Target sequence, a TetR-family transcriptional regulator from Streptomycetaceae: MTGEPAPATDRPAPATTRPARDPASARRRRAPRGSLNRERVLTAAVDLLDHAGPDAFTMRALATRLGVGTMAVYSHFRGKDEIVDAVRERLFGEVELPPRGSGATPREEARALCLAVYRLLAEHPSVLRLVTVRPVHGDEGTAVVDRLLGLMLRAGLGRRDAARAQTALMQYTVGSALWAARGRQAAACAPRATAAPGKPVDPGDSEEPGASGDLGTPAGSDRATRLRARLAALPAERYPYLTDLADEVAAAQNGRDHGTEQYEHGLDALLDGLLAGAGQG

Starting sequence, a 69-residue minibinder: DDDDDGFLSEKEKQAYSLFKSYKDVYDMLKERGSDEAAEIILSSFIEIFLYLFGDDLEDELEYFLRLFS

Structure prediction before any mutation:
Amino acid sequence: MTGEPAPATDRPAPATTRPARDPASARRRRAPRGSLNRERVLTAAVDLLDHAGPDAFTMRALATRLGVGTMAVYSHFRGKDEIVDAVRERLFGEVELPPRGSGATPREEARALCLAVYRLLAEHPSVLRLVTVRPVHGDEGTAVVDRLLGLMLRAGLGRRDAARAQTALMQYTVGSALWAARGRQAAACAPRATAAPGKPVDPGDSEEPGASGDLGTPAGSDRATRLRARLAALPAERYPYLTDLADEVAAAQNGRDHGTEQYEHGLDALLDGLLAGAGQG
Amino acid sequence: DDDDDGFLSEKEKQAYSLFKSYKDVYDMLKERGSDEAAEIILSSFIEIFLYLFGDDLEDELEYFLRLFS
Repeated sequence: MTGEPAPATDRPAPATTRPARDPASARRRRAPRGSLNRERVLTAAVDLLDHAGPDAFTMRALATRLGVGTMAVYSHFRGKDEIVDAVRERLFGEVELPPRGSGATPREEARALCLAVYRLLAEHPSVLRLVTVRPVHGDEGTAVVDRLLGLMLRAGLGRRDAARAQTALMQYTVGSALWAARGRQAAACAPRATAAPGKPVDPGDSEEPGASGDLGTPAGSDRATRLRARLAALPAERYPYLTDLADEVAAAQNGRDHGTEQYEHGLDALLDGLLAGAGQG
Repeated sequence: DDDDDGFLSEKEKQAYSLFKSYKDVYDMLKERGSDEAAEIILSSFIEIFLYLFGDDLEDELEYFLRLFS
């Protein structure tokens, strides 16, 4: 089962535009200020995918979020799959390519590019699903891959090793982002799963009041403190190293930058290994 | 597991392709003595494999992991 029974029925059927069921209603529904365009659709799609997940992503839900009729969304995109591809392309377009001629070495430029991709993926779980085994298609995603490949060549790798290095760097970056996303989901679900089981969506409620004390700072710190305490309480006779190193393990898994420091450490080790012997052949 | 006459399902083809790509890089790093980088690649393979295939290909994952050791 593909899990996405997105058959051709999601596409507008035959080519003829069908008149609105109520022409008078269509005439009275003026587009709001800042009329619908591709960018507004994509911004709403990013928000919907990232916050409500891919199962909640439908053309109807997107139109509702935008305050328009479903046909207005179809006037910009043929269907759900095209919107998802366009979201991916827009987000990869936000990756800052290292400036040329800055004096940075190819290693430094590759490091910066990989870190930018990591942050993109860690911030947008919807994109993670799209980039794993399937190649990134489109101009913006291809440009990132092409740039990284060129940097590996400039670092002195032969053609085959440069392709392998580019692949390895993306593989590591995706895997690290998956780990980071899993940690954020666990933290978000655990507190809310116990606190608010029966209130799915309420436009009047802005935020859960009991959690507001953690305004973007203490969630990772509290998690690290709880993890440290759990590890330290293990029977040391059975788990001597986890109990002895509880502080270090908890810090490694729950840094205040949500694992970015651990990603960077592994990235440096990977770059050292990939570039070992560069320029020798 | 349901390989008959050498035919693989699409998931099995994808899993094998993923393994080959990671194995090639892992072997290169081990050959260079870059053991930490090689283990980083192995860890990434496991994370992505589980994300893509979950429990569907557990036997295949175990088989692949033996080939890294």

The site on the target is mostly helical. It includes residues from D161 to R182 and from G266 to L275, along with T132 and the loop residues R238 and Y239. All structures and outcomes here are computed by a structural model, so they are plausible predictions that no measurement has checked. Each round makes one substitution in the incumbent, the best design so far.

The first round makes M28W in the binder's first helix. The starting design cannot be placed reliably on the target, so M28 has no contacts to report. Does binding get worse or better with M28W?

Far better, the model predicts, and M28W becomes the incumbent. W28 hydrogen-bonds to target D161 and lies against D161, R164, A165 and L274. Its broad ring probably anchors the binder by spanning two stretches of the target, while offering a hydrogen-bond donor that methionine's side chain lacks.

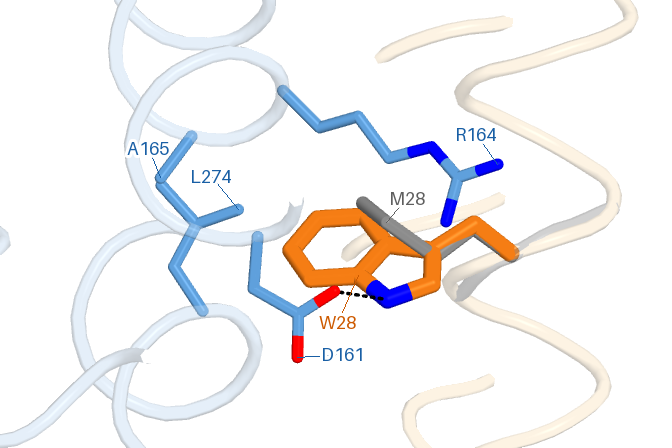
M28W, with the old binder laid onto the new pose, shows the old side chain in gray, the new one in orange and target D161, R164, A165 and L274 in blue. These views use one predicted model apiece and draw its polar contacts as dashes; the text follows the consensus of the predictions, so the two can differ.

In the binder's second helix, A37 rests against target L270. How does A37Y stack up against the incumbent on binding?

Far behind it, by prediction, so alanine stays. The variant has no dependable placement on the target. The likely reason is that the two proteins approach closely here, leaving room for a methyl group but not for a tyrosine ring.

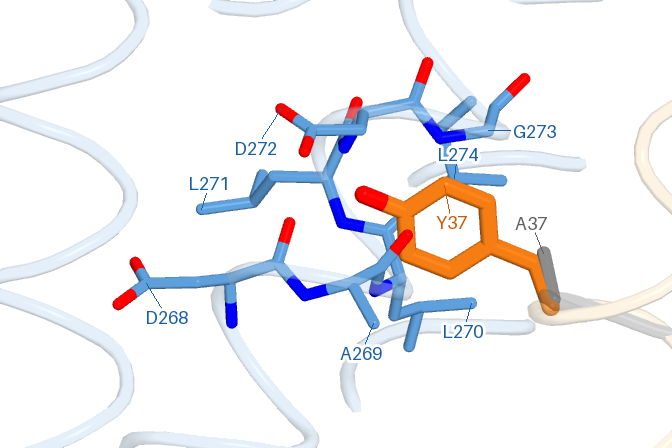
A37Y is laid onto the earlier design's pose, beside target residues D268 to L274.

Farther along that helix, S44 only grazes target Q171 and Y172. Would you expect S44V to push affinity up or down?

Down, and steeply, in the model, so serine is kept. No convincing bound arrangement emerges. Valine's branched, nonpolar side chain may crowd a spot that suits something small and polar, so a light contact need not mean spare room.

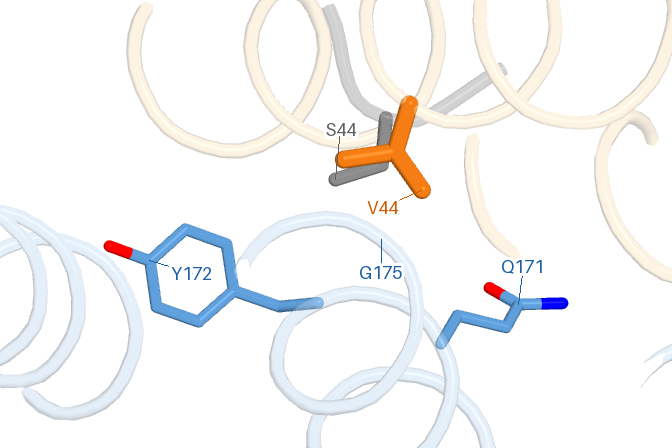
S44V is shown with target Q171, Y172 and G175.

The neighbouring binder residue, S43, makes no lasting contact with the target. Is binding worse or better with S43N?

Better, according to the prediction, and the incumbent is now M28W/S43N. N43 also lacks a consistent partner, although the binder shifts on the target. The contacts do not explain this gain.

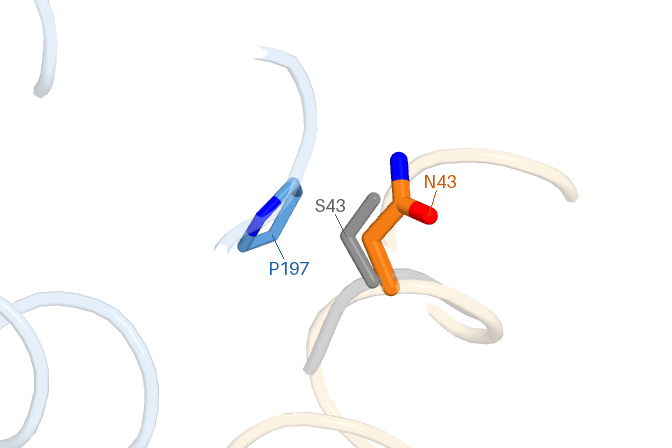
S43N is shown with target P197.

Binder W28 hydrogen-bonds to target D161 and also touches R164, A165 and L274. How does W28M, which restores the starting residue, compare with the incumbent?

It falls far behind in predicted binding, and tryptophan stays. M28 touches only target R164, and the binder moves, so that its V25 loses target T167 and its I40 loses target L270. This suggests that tryptophan also holds the first two helices in position, a job that N43 does not take over.

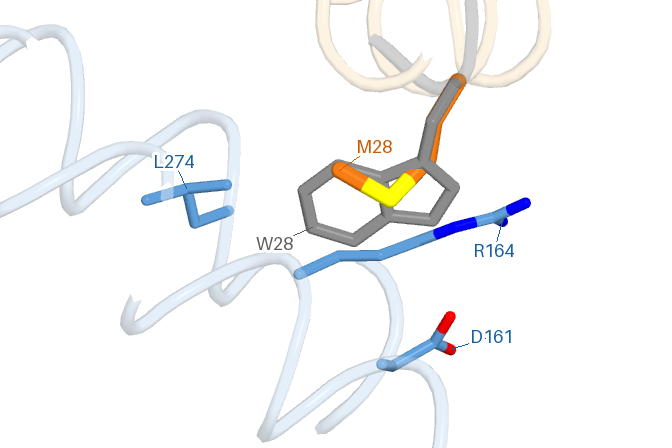
W28M is shown with target D161, R164 and L274, with the old binder laid onto the new pose.

I41, in the binder's second helix, nestles against target A168 and L270. In your view, does I41E send affinity up or down?

Sharply down, as computed, so I41 remains. The model can no longer seat the binder with confidence. Glutamate would probably have to shed water to sit between these nonpolar side chains, and neither can compensate for its charge.

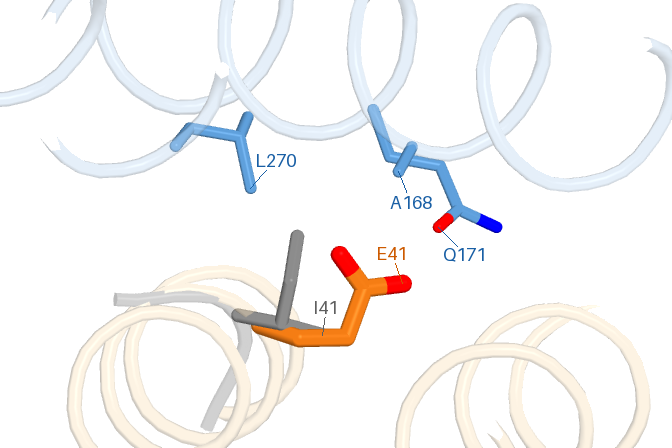
I41E is shown with target A168, Q171 and L270.

D24, in the binder's first helix, forms a salt bridge with target R164. Can you tell whether binding gets worse or better with D24K?

Much worse, the model suggests, and aspartate is retained. The variant's position on the target is uncertain. Lysine replaces an attraction to arginine with a likely repulsion, and it does so at a target residue that binder W28 also leans on.

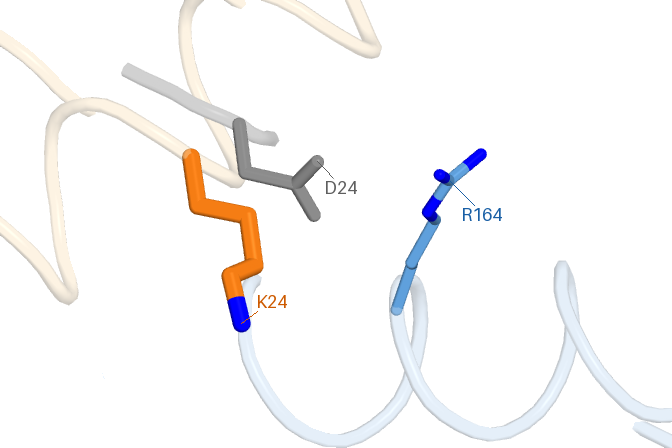
D24K is shown with target R164.

L52, in the binder's second helix, sits against target T132. Where does L52K stand against the incumbent on binding?

Behind it in the prediction, so leucine stays. K52 hydrogen-bonds to the backbone of target T132, and binder E47 gains a salt bridge with target R182. These polar links may be worth less than leucine's packing, since water competes for polar groups. New contacts do not guarantee a better design.

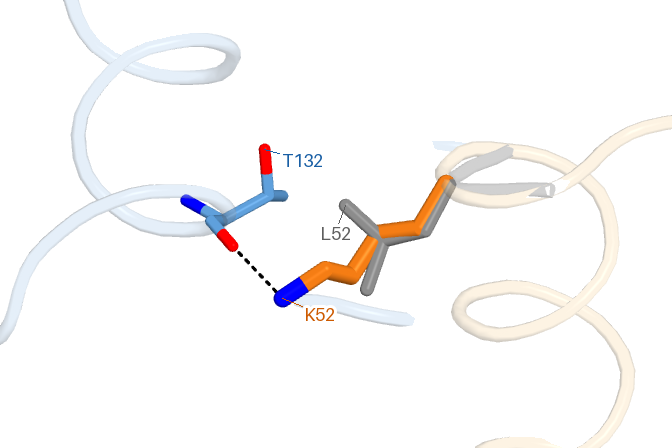
L52K is shown with target T132, with the old binder laid onto the new pose.

Back in the binder's first helix, Y22 lies against target Q171. Does Y22F move affinity up or down?

Up, by a large predicted margin, making Y22F/M28W/S43N the incumbent. F22 lies against the same Q171, so the contacts alone do not account for the gain. The substitution removes only a hydroxyl group, which may have been costly to bury without a good hydrogen-bond partner.

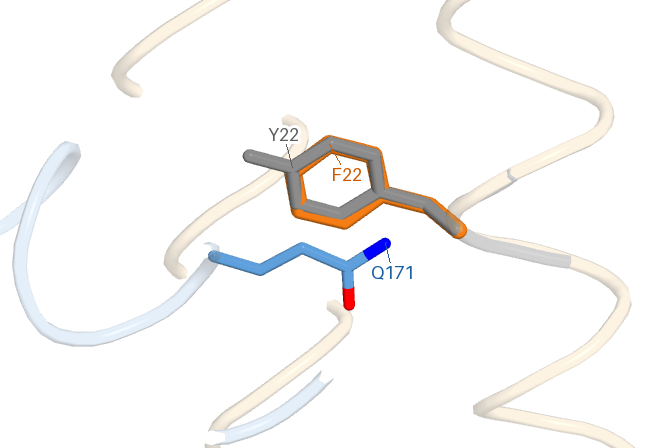
Y22F is shown with target Q171, with the old binder laid onto the new pose.

E58, in the binder's third helix, touches the target's loop residue Y239. Does binding worsen or improve with E58R?

Most likely neither, going by the model, and the incumbent stands. R58 has no regular contact with the target, and the binder settles somewhat differently. Glutamate's contact with the loop therefore seems to contribute little.

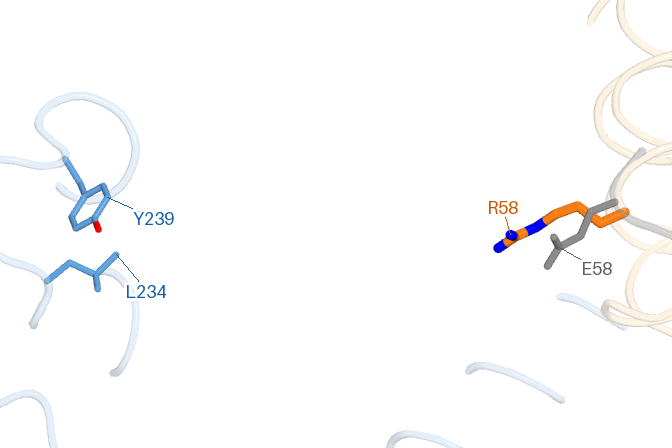
E58R is shown with target L234 and Y239.

F64, in the same binder helix, has no persistent partner on the target. How does F64Y measure up to the incumbent?

Roughly level in predicted binding, so it is not adopted. Y64 has no such partner either. Elsewhere, binder L50 now meets target L227, and binder D55 and E58 form salt bridges with target R223 and R226, respectively. These additions lie outside the main site and apparently bring no net benefit.

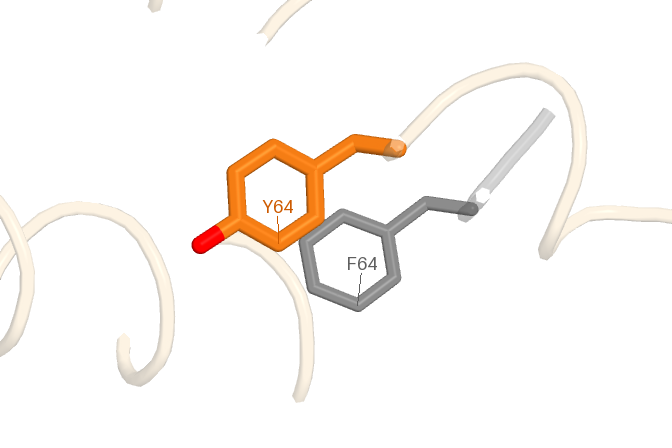
F64Y is shown with no target residue close enough to draw.

Nearby binder R66 also makes no sustained contact with the target. Would you say R66E raises or lowers affinity?

Neither, it seems from the prediction, and R66 is kept. E66 does not engage the target either, which is probably why a charge reversal matters so little here.

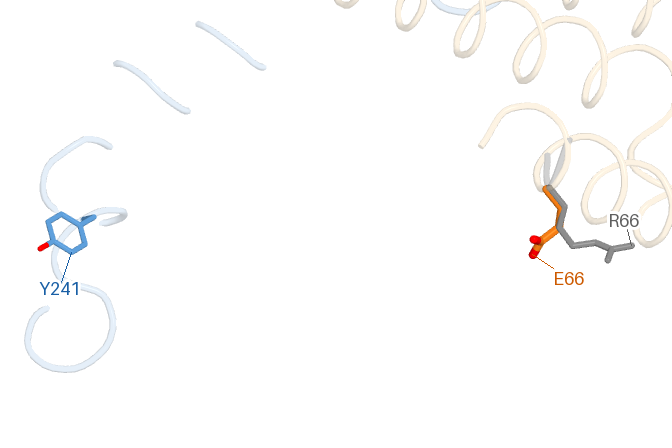
R66E is shown with target Y241.

E36, early in the binder's second helix, leans on target A269. Is binding worse or better with E36K?

It is expected to be about the same, so the incumbent is unchanged. The binder shifts, yet K36 still leans on A269. Both side chains have a nonpolar stem that can meet alanine, so the charge at the tip probably counts for little.

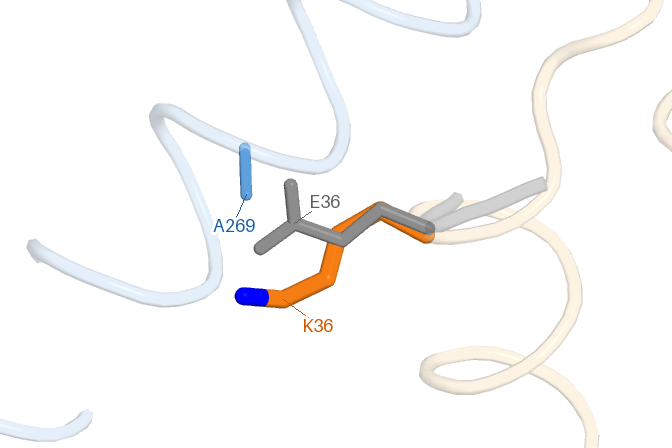
E36K is shown with target A269.

E47, in the same binder helix, rests on target W179. How does E47K fare against the incumbent on binding?

About even, as modelled, and E47 stays. K47 keeps the contact with W179, while binder L29 loses its contact with target L274. Either long side chain seems able to lie along the tryptophan ring.

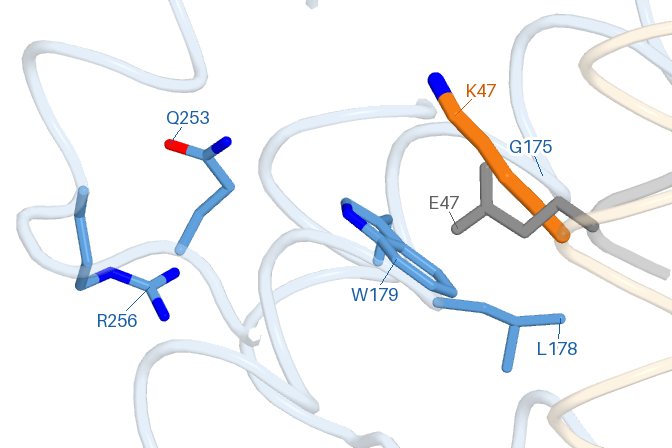
E47K is shown with target G175, L178, W179, Q253 and R256.

The best design overall carries Y22F/M28W/S43N and is predicted to bind far better than the start, with a confidently modelled interface.

Its sequence: DDDDDGFLSEKEKQAYSLFKSFKDVYDWLKERGSDEAAEIILNSFIEIFLYLFGDDLEDELEYFLRLFS

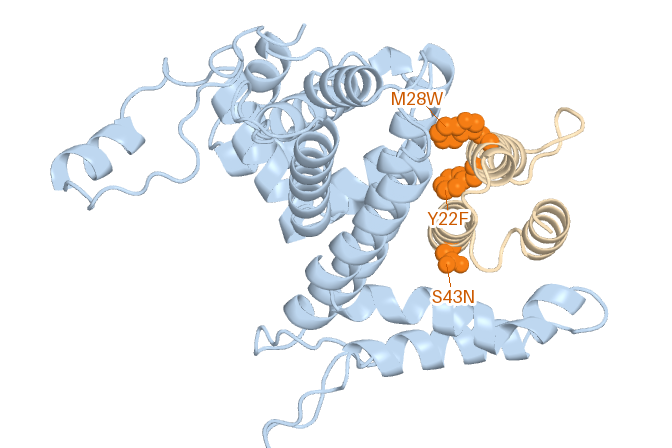
The whole final complex shows the target in pale blue and the binder in pale orange, with the Y22F/M28W/S43N side chains as orange spheres.

What, then, does this target want from a binder? In the binder's first helix, the predictions favor tryptophan at 28, bridging target D161, R164, A165 and L274. They also favor an acidic residue at 24, facing target R164, and phenylalanine over tyrosine at 22, against target Q171.

In the second helix, they favor small residues at 37 and 44 and nonpolar ones at 41 and 52. Asparagine is preferred to serine at 43, for reasons the contacts leave open. Binder I40, I48 and Y51 extend the modelled interface over target residues including Y172, L178 and L270, although no round tests them.

The predictions argue against methionine at 28, added bulk at 37 or 44, glutamate at 41 and lysine at 24 or 52. Charge reversals at 36, 47, 58 and 66, and tyrosine at 64, appear tolerated one at a time, but offer no predicted gain in binding.